Fitting a helical minibinder to PpsA

A surface that mixes greasy side chains with acidic ones poses two problems at once. A binder has to cover the nonpolar atoms closely while leaving each nearby carboxylate with water or a polar partner. The site considered here, on the phthiocerol/phenolphthiocerol synthesis type I polyketide synthase PpsA from Streptomyces, spreads that mixture over a helix and its neighbouring loops.

What follows is a ranked series of variants of a 90-residue minibinder. All structures and binding outcomes come from a prediction model, and none is measured.

Target sequence: MTEATVTDTAADDTSATPGSVTSPQAIRSWLVDRVAYYLERTPADIDAGAELAEMGLDSVYALTLCGDVEDRFGLVVEPTMAWDHPTIDAITAHLAAELAR

Starting binder: SPSPAELARNRRTIEIYRGYLVILQRILAEFIKEEGENEAYAEKLAEIREKIAEYEELLKDPNVAPAEVKSSKKKLRQLQVDLQKLIAAQ

Predicted starting complex, target first:
């Protein structure tokens, strides 16, 4: 129906919230693309529920993913992220929670 | 002049990057254990070890300036690339 696009130039506190929404679906799609790139597969072949180590993601690419997440989302993430959250779905949920704050 | 929140973020970032170096060192040690002593990689191994030691020394100080910490991210990314190339040369 009507989109609420009113821009408040005297906004209460818009500097603490980016304003663009990074949806869980957008995060997941980006992660699938990144992992597909690392593993030299197509995104369609990536199972977001499968364990990354079992798909062949090695420790070097696990660290590379952390850096790519930091570049993409502005988050500083622990280098153990892919071990602590060993599937794309788990990482998606983790990043969505961090970004929603 | 940095705020207390900026200083805290900087120190957390330093701690996280030290974790990256620890994991890189473990990956390198495993590579050496699996491949053994190999003159084909000796120069590259020495180069990677030197860079790891250099960054490890830099990041020991939790008060490293934010600009230096930020530049360390790019250096760590290059170190990761160098290690990937070494492993892939197998």
């Amino acid at each position: 129906m009507t989109e609420a696009t009113v821009t408040d130039t005297a906004a209460d506190d818009t500097s603490a919230t980016p304003g663009s929404v990074t949806s869980p679906q957008a995060i997941r799609s980006w992660l699938v693309d990144r992992v597909a790139y690392y593993l030299e597969r197509t995104p369609a072949d990536i199972d977001a529920g499968a364990e990354l180590a079992e798909m062949g993601l090695d420790s070097v690419y696990a660290l590379t993913l952390c850096g790519d997440v930091e570049d993409r989302f502005g988050l500083v993430v622990e280098p153990t992220m892919a071990w602590d959250h060993p599937t794309i779905d788990a990482i998606t949920a983790h990043l969505a929670a961090e970004l929603a704050r | 002049s940095p705020s207390p929140a900026e200083l805290a973020r900087n120190r957390r970032t330093i701690e996280i990057y030290r974790g990256y170096l620890v994991i890189l060192q473990r990956i390198l040690a495993e590579f050496i254990k699996e491949e053994g002593e190999n003159e084909a990689y000796a120069e590259k191994l020495a180069e990677i070890r030197e860079k790891i030691a250099e960054y490890e020394e830099l990041l020991k100080d939790p008060n490293v300036a934010p600009a230096e910490v930020k530049s360390s991210k790019k250096k760590l990314r290059q170190l990761q690339v160098d290690l990937q190339k070494l492993i892939a040369a197998q």

The binder meets the site with helices 1 and 3. Each design makes one edit to the current lead, the best design so far, beginning with the starting binder. Residues belong to the binder unless marked as the target's.

L83, on helix 3, has no steady contact with the target. What happens to binding in the L83W design?

Prediction: It likely goes down. The model cannot place this binder with confidence. Tryptophan may be too bulky here, though the contacts offer no explanation. The starting binder remains the current lead.

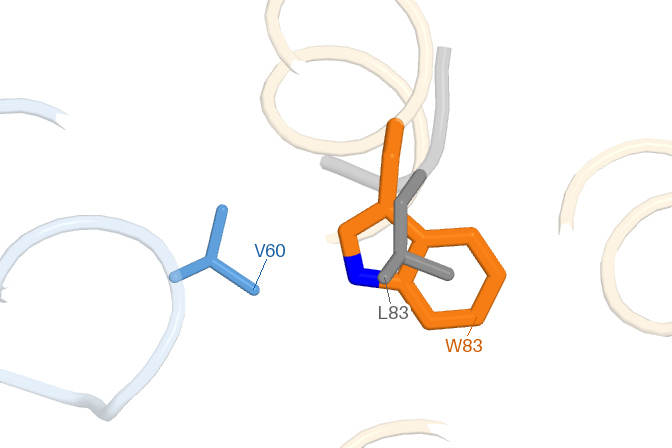
L83W near target V60, with the old side chain in gray, the new one in orange and target residues in blue. Only one of the repeated predictions is pictured each time, with dashes for its possible hydrogen bonds; only those that persist from model to model count as bonds in the text.

Q80, on helix 3, only grazes target L63 and T64. Is it correct to say that Q80I outperforms the current lead?

Prediction: Yes, by a wide margin. I80 rests against target V60, suggesting that a branched hydrocarbon suits this spot better than an amide. V81 also reaches target V60, Q84 gains a hydrogen bond to target D58, and K74 pairs with target D71. Meanwhile, K73 stops packing against target E70, and R77 loses its salt bridges to target D68 and D71. Q80I is carried forward in the current lead.

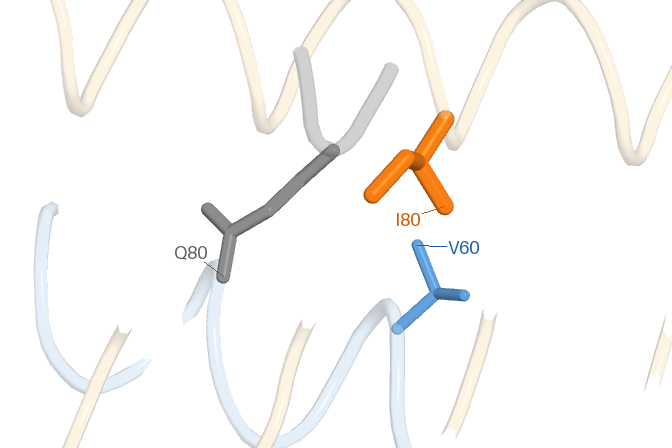
Q80I beside target V60.

Y17, on helix 1, hydrogen-bonds to target E70. What is the effect of Y17F on binding?

Prediction: Strongly negative. No reliable complex emerges. Phenylalanine keeps the ring and lacks only the hydroxyl, which points to that group's bond with the carboxylate as the important loss.

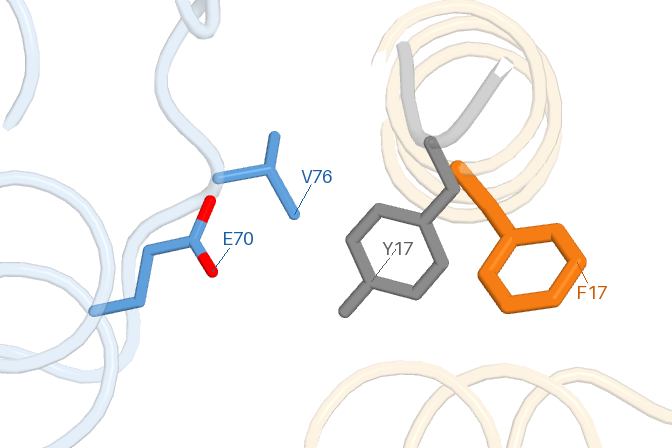
Y17F with target E70 and V76.

G19, on helix 1, brushes target P79. Does G19L improve or worsen binding?

Prediction: It worsens it greatly, leaving the binder's placement uncertain. Having no side chain, glycine probably lets the helix approach the target loop more closely than leucine allows.

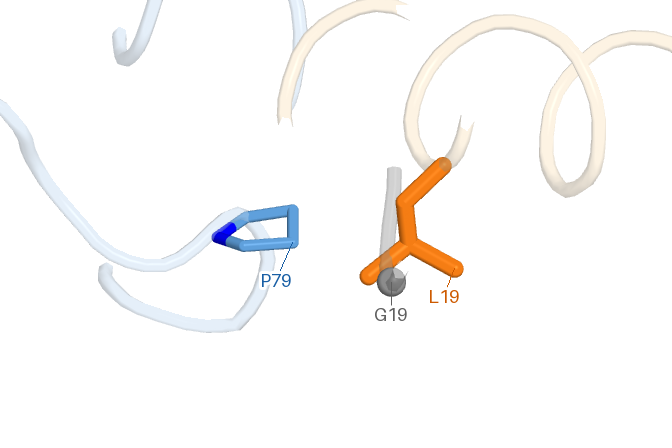
G19L beside target P79.

Y20, on helix 1, lies against target L63 and P79. What happens to binding with Y20K?

Prediction: It likely goes down. Lysine keeps both contacts, adds a salt bridge to target E70 and hydrogen-bonds to the backbone of target V77. Among other shifts, R12 pairs with target E78, K73 switches from target E70 to D71, and V81 leaves target V60. The new polar contacts may not repay the loss of a broad aromatic surface.

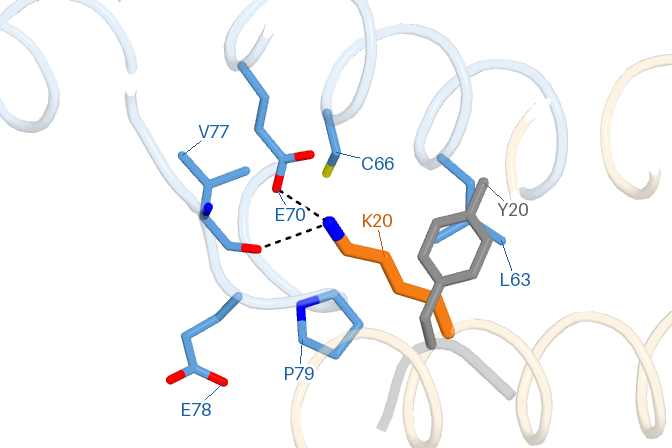
Y20K among target L63, C66, E70, V77, E78 and P79.

I23, a turn further along helix 1, also touches target L63 and P79. Does I23W outperform the current lead?

Prediction: No, it falls far behind. The model finds no convincing fit, plausibly because the large indole crowds a space that isoleucine already fills.

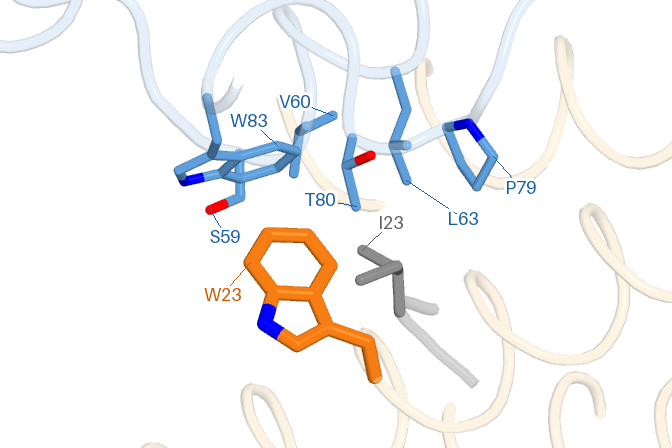
I23W with target S59, V60, L63, P79, T80 and W83.

The binder's K70, on helix 3, leans on target E70 and forms a salt bridge with target D71. What is the effect of K70R?

Prediction: Neutral. Arginine makes no lasting contact, and K74 and V81 lose their links to target D71 and V60, respectively. However, R77 regains salt bridges to target D68 and D71, so one basic residue may be compensating for others. The edit is not kept.

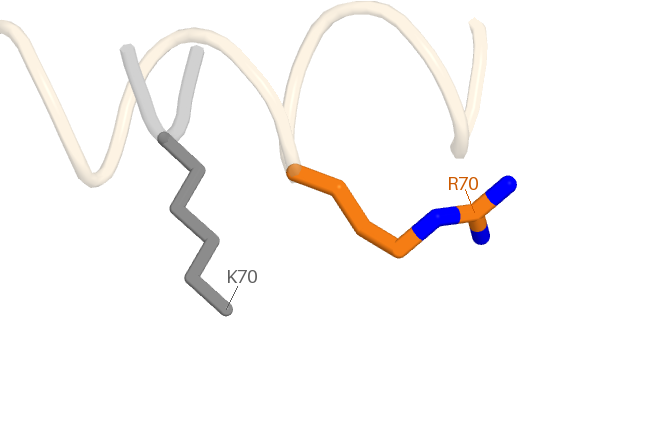
K70R, with no target residue near enough to draw.

Y20G removes the side chain that covers target L63 and P79. Does it improve or worsen binding?

Prediction: It worsens it sharply, and no dependable binding arrangement appears. Glycine probably leaves a gap at the interface, and its flexibility may also loosen the helix.

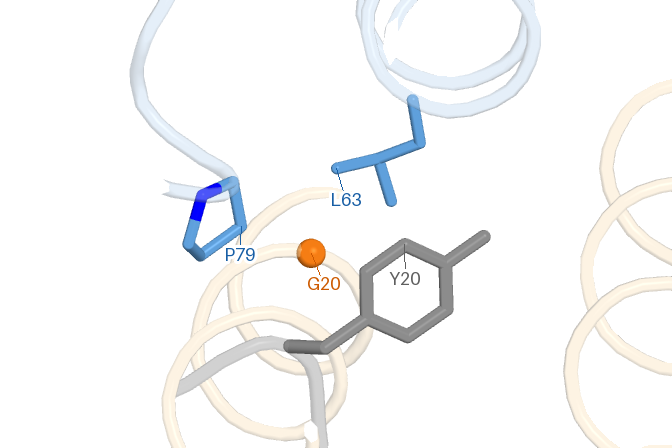
Y20G with target L63 and P79.

I27, on helix 1, nestles against target S59, V60 and L63. What happens to binding in the I27K design?

Prediction: It likely drops a long way. Lysine only skims target S59 and V60, and V81 also loses hold of target V60. A charged tip seems poorly suited to this largely nonpolar patch.

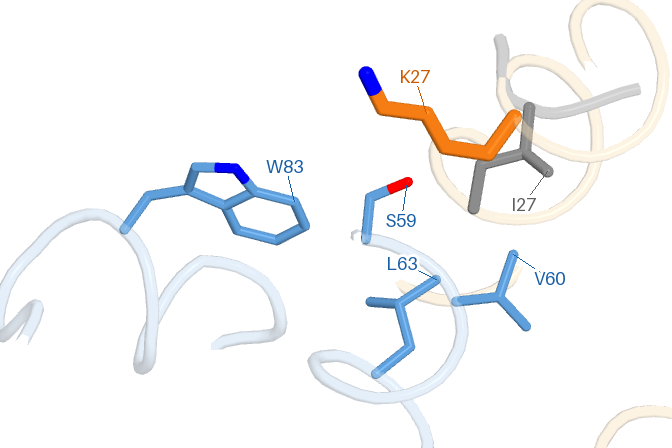
I27K near target S59, V60, L63 and W83.

Y17N puts a short amide in place of the tyrosine bonded to target E70. Is it correct to say that this design beats the current lead?

Prediction: No, it underperforms. N17 makes no steady contact, and T13 comes away from target V76. Helix 3 trades contacts through K74 and V81 for new ones through R77 and L83. Asparagine can donate a hydrogen bond but is probably too short, so this design and Y17F together suggest a need for both a donor and reach.

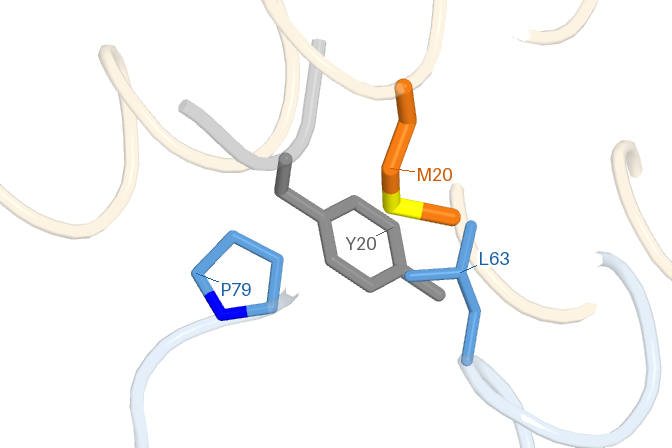
Y20M with target L63 and P79.



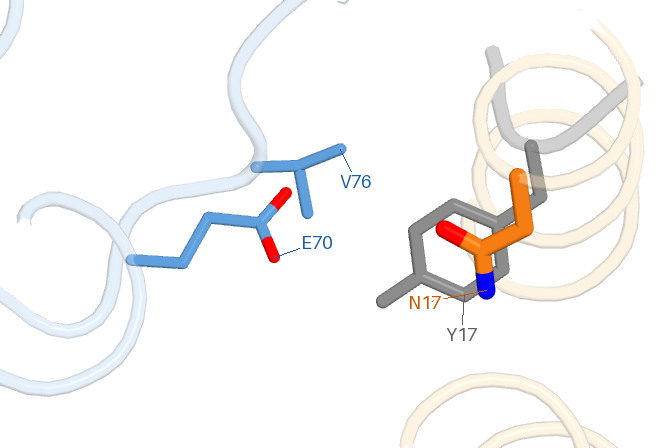
Y17N with target E70 and V76.

Q84, on helix 3, hydrogen-bonds to target D58 and touches target V60. Does Q84M improve or worsen binding?

Prediction: It worsens it severely, and the model no longer settles on a trustworthy complex. Methionine is similar in size but cannot donate a hydrogen bond, which likely leaves the target's aspartate without its partner.

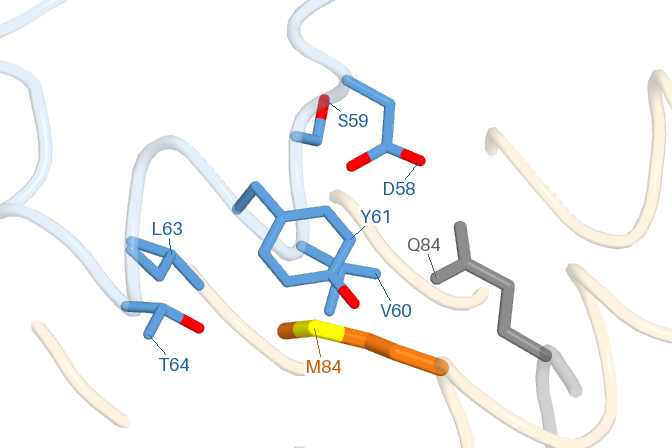
Q84M with target D58, S59, V60, Y61, L63 and T64.

In the current lead, R77 on helix 3 lies against target L63. What happens to binding with R77S?

Prediction: It likely goes down. Serine has no stable contact. K73 and I80 gain contacts, but K74, V81 and Q84 lose theirs with target D71, V60 and D58, respectively. Arginine's long stem may help seat the helix, in addition to supplying charge.

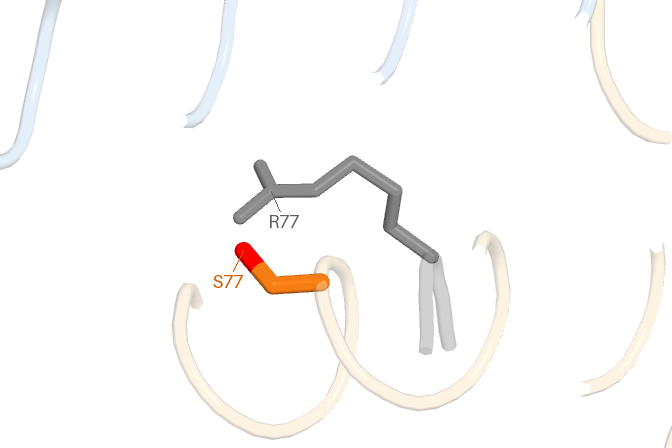
R77S, with no target residue close enough to show.

I27R replaces the isoleucine that meets target S59, V60 and L63. Does this design outperform the current lead?

Prediction: No, it does far worse, with no credible docking. As with lysine, the likely cost is placing a long, charged side chain where a compact hydrocarbon fits.

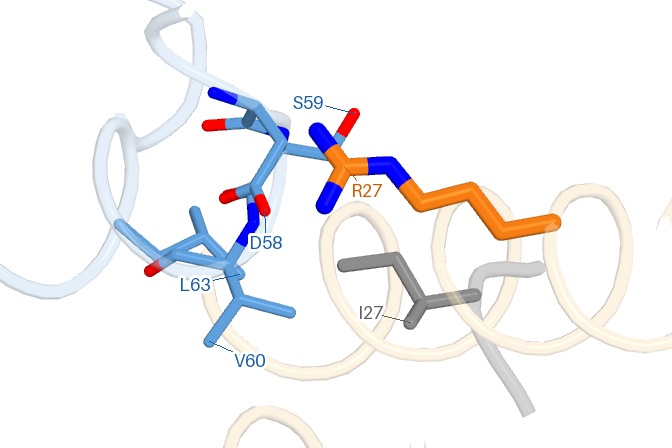
I27R near target D58, S59, V60 and L63.

I16, on helix 1, sits against the target loop at V76 and E78. What is the effect of I16R on binding?

Prediction: Very negative. Despite the nearby acid, the model cannot position the binder reliably. A possible salt bridge seems a poor exchange for close nonpolar packing.

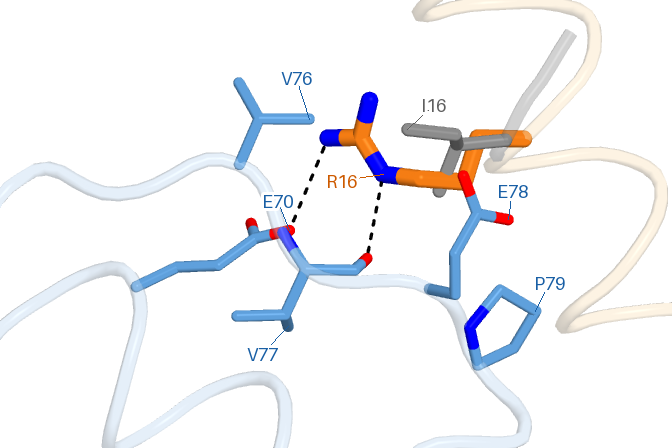
I16R with target E70, V76, V77, E78 and P79.

I16F keeps the side chain facing target V76 and E78 hydrophobic but makes it aromatic. Does it improve or worsen binding?

Prediction: It worsens it greatly, and the bound geometry is again uncertain. Both replacements at this position are larger than isoleucine, so size and shape probably matter alongside polarity.

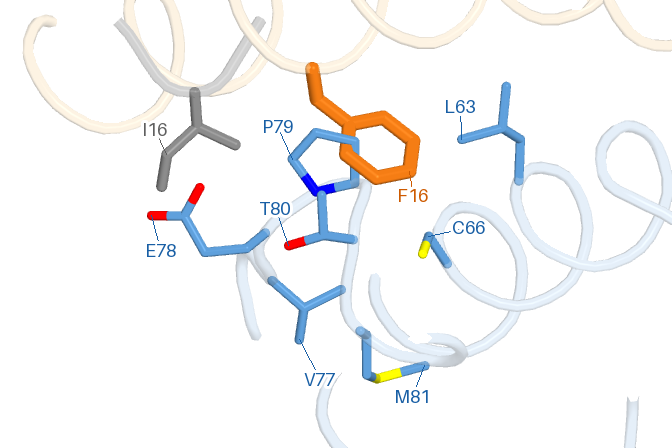
I16F among target L63, C66 and V77 through M81.

I87, near the end of helix 3, makes no steady contact with the target. What happens to binding in the I87M design?

Prediction: It likely goes up, and by a lot. M87 has no steady target contact either, so the contacts do not explain the gain. Methionine might favor the local helix, but that is conjecture. The edit joins Q80I in the current lead.

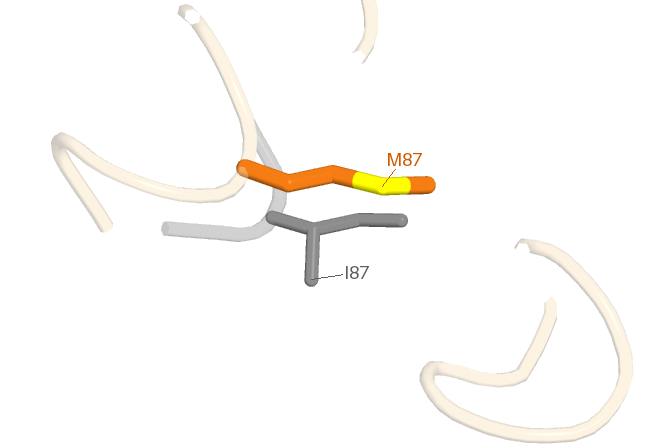
I87M, with no target residue near enough to draw.

The best design overall carries Q80I and I87M. It is predicted to bind far better than the starting binder, with a confidently modelled interface.

Final binder: SPSPAELARNRRTIEIYRGYLVILQRILAEFIKEEGENEAYAEKLAEIREKIAEYEELLKDPNVAPAEVKSSKKKLRQLIVDLQKLMAAQ

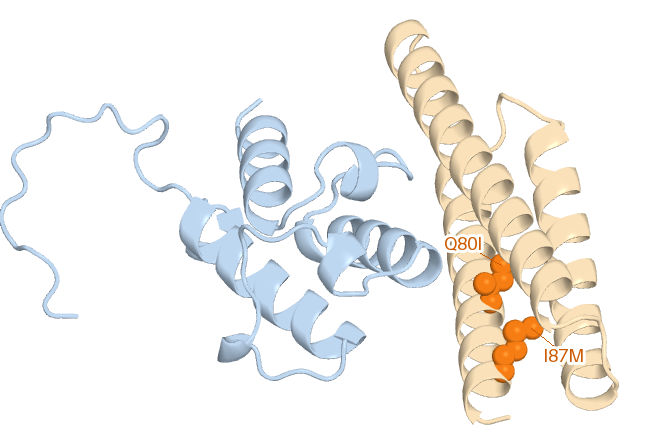
The whole final complex, with the target in pale blue, the binder in pale orange and the side chains of I80 and M87 as orange spheres.

The predictions favor a closely fitted nonpolar face over target V60, L63, V76 and P79. On helix 1, that means aliphatic side chains at I16, I23, L24 and I27, with glycine at position 19. Tyrosine is preferred at position 20, where in the final complex it covers target L63, C66 and P79 and bonds to the backbone of target V77. Even the nonpolar Y20M, made on the Q80I design, is predicted to bind far worse and yields no reliable complex, which suggests that the ring or its hydroxyl matters. On helix 3, V81 and the long stem of R77 extend the packing. Isoleucine at 80 and methionine at 87 are also favored, although neither holds a steady contact in the final complex.

Around that face, the predictions favor hydrogen-bond donors that reach the acids: Y17 for target E70 and Q84 for target D58. The binder's K70, K73 and K74 supply salt bridges to target E70 and D71, with pairings that shift between designs. The changes to avoid are added bulk at 16, 19, 23 or 83, positive charge at 16, 20 or 27, a short side chain at 77, and the loss of either interface tyrosine or the Q84 amide.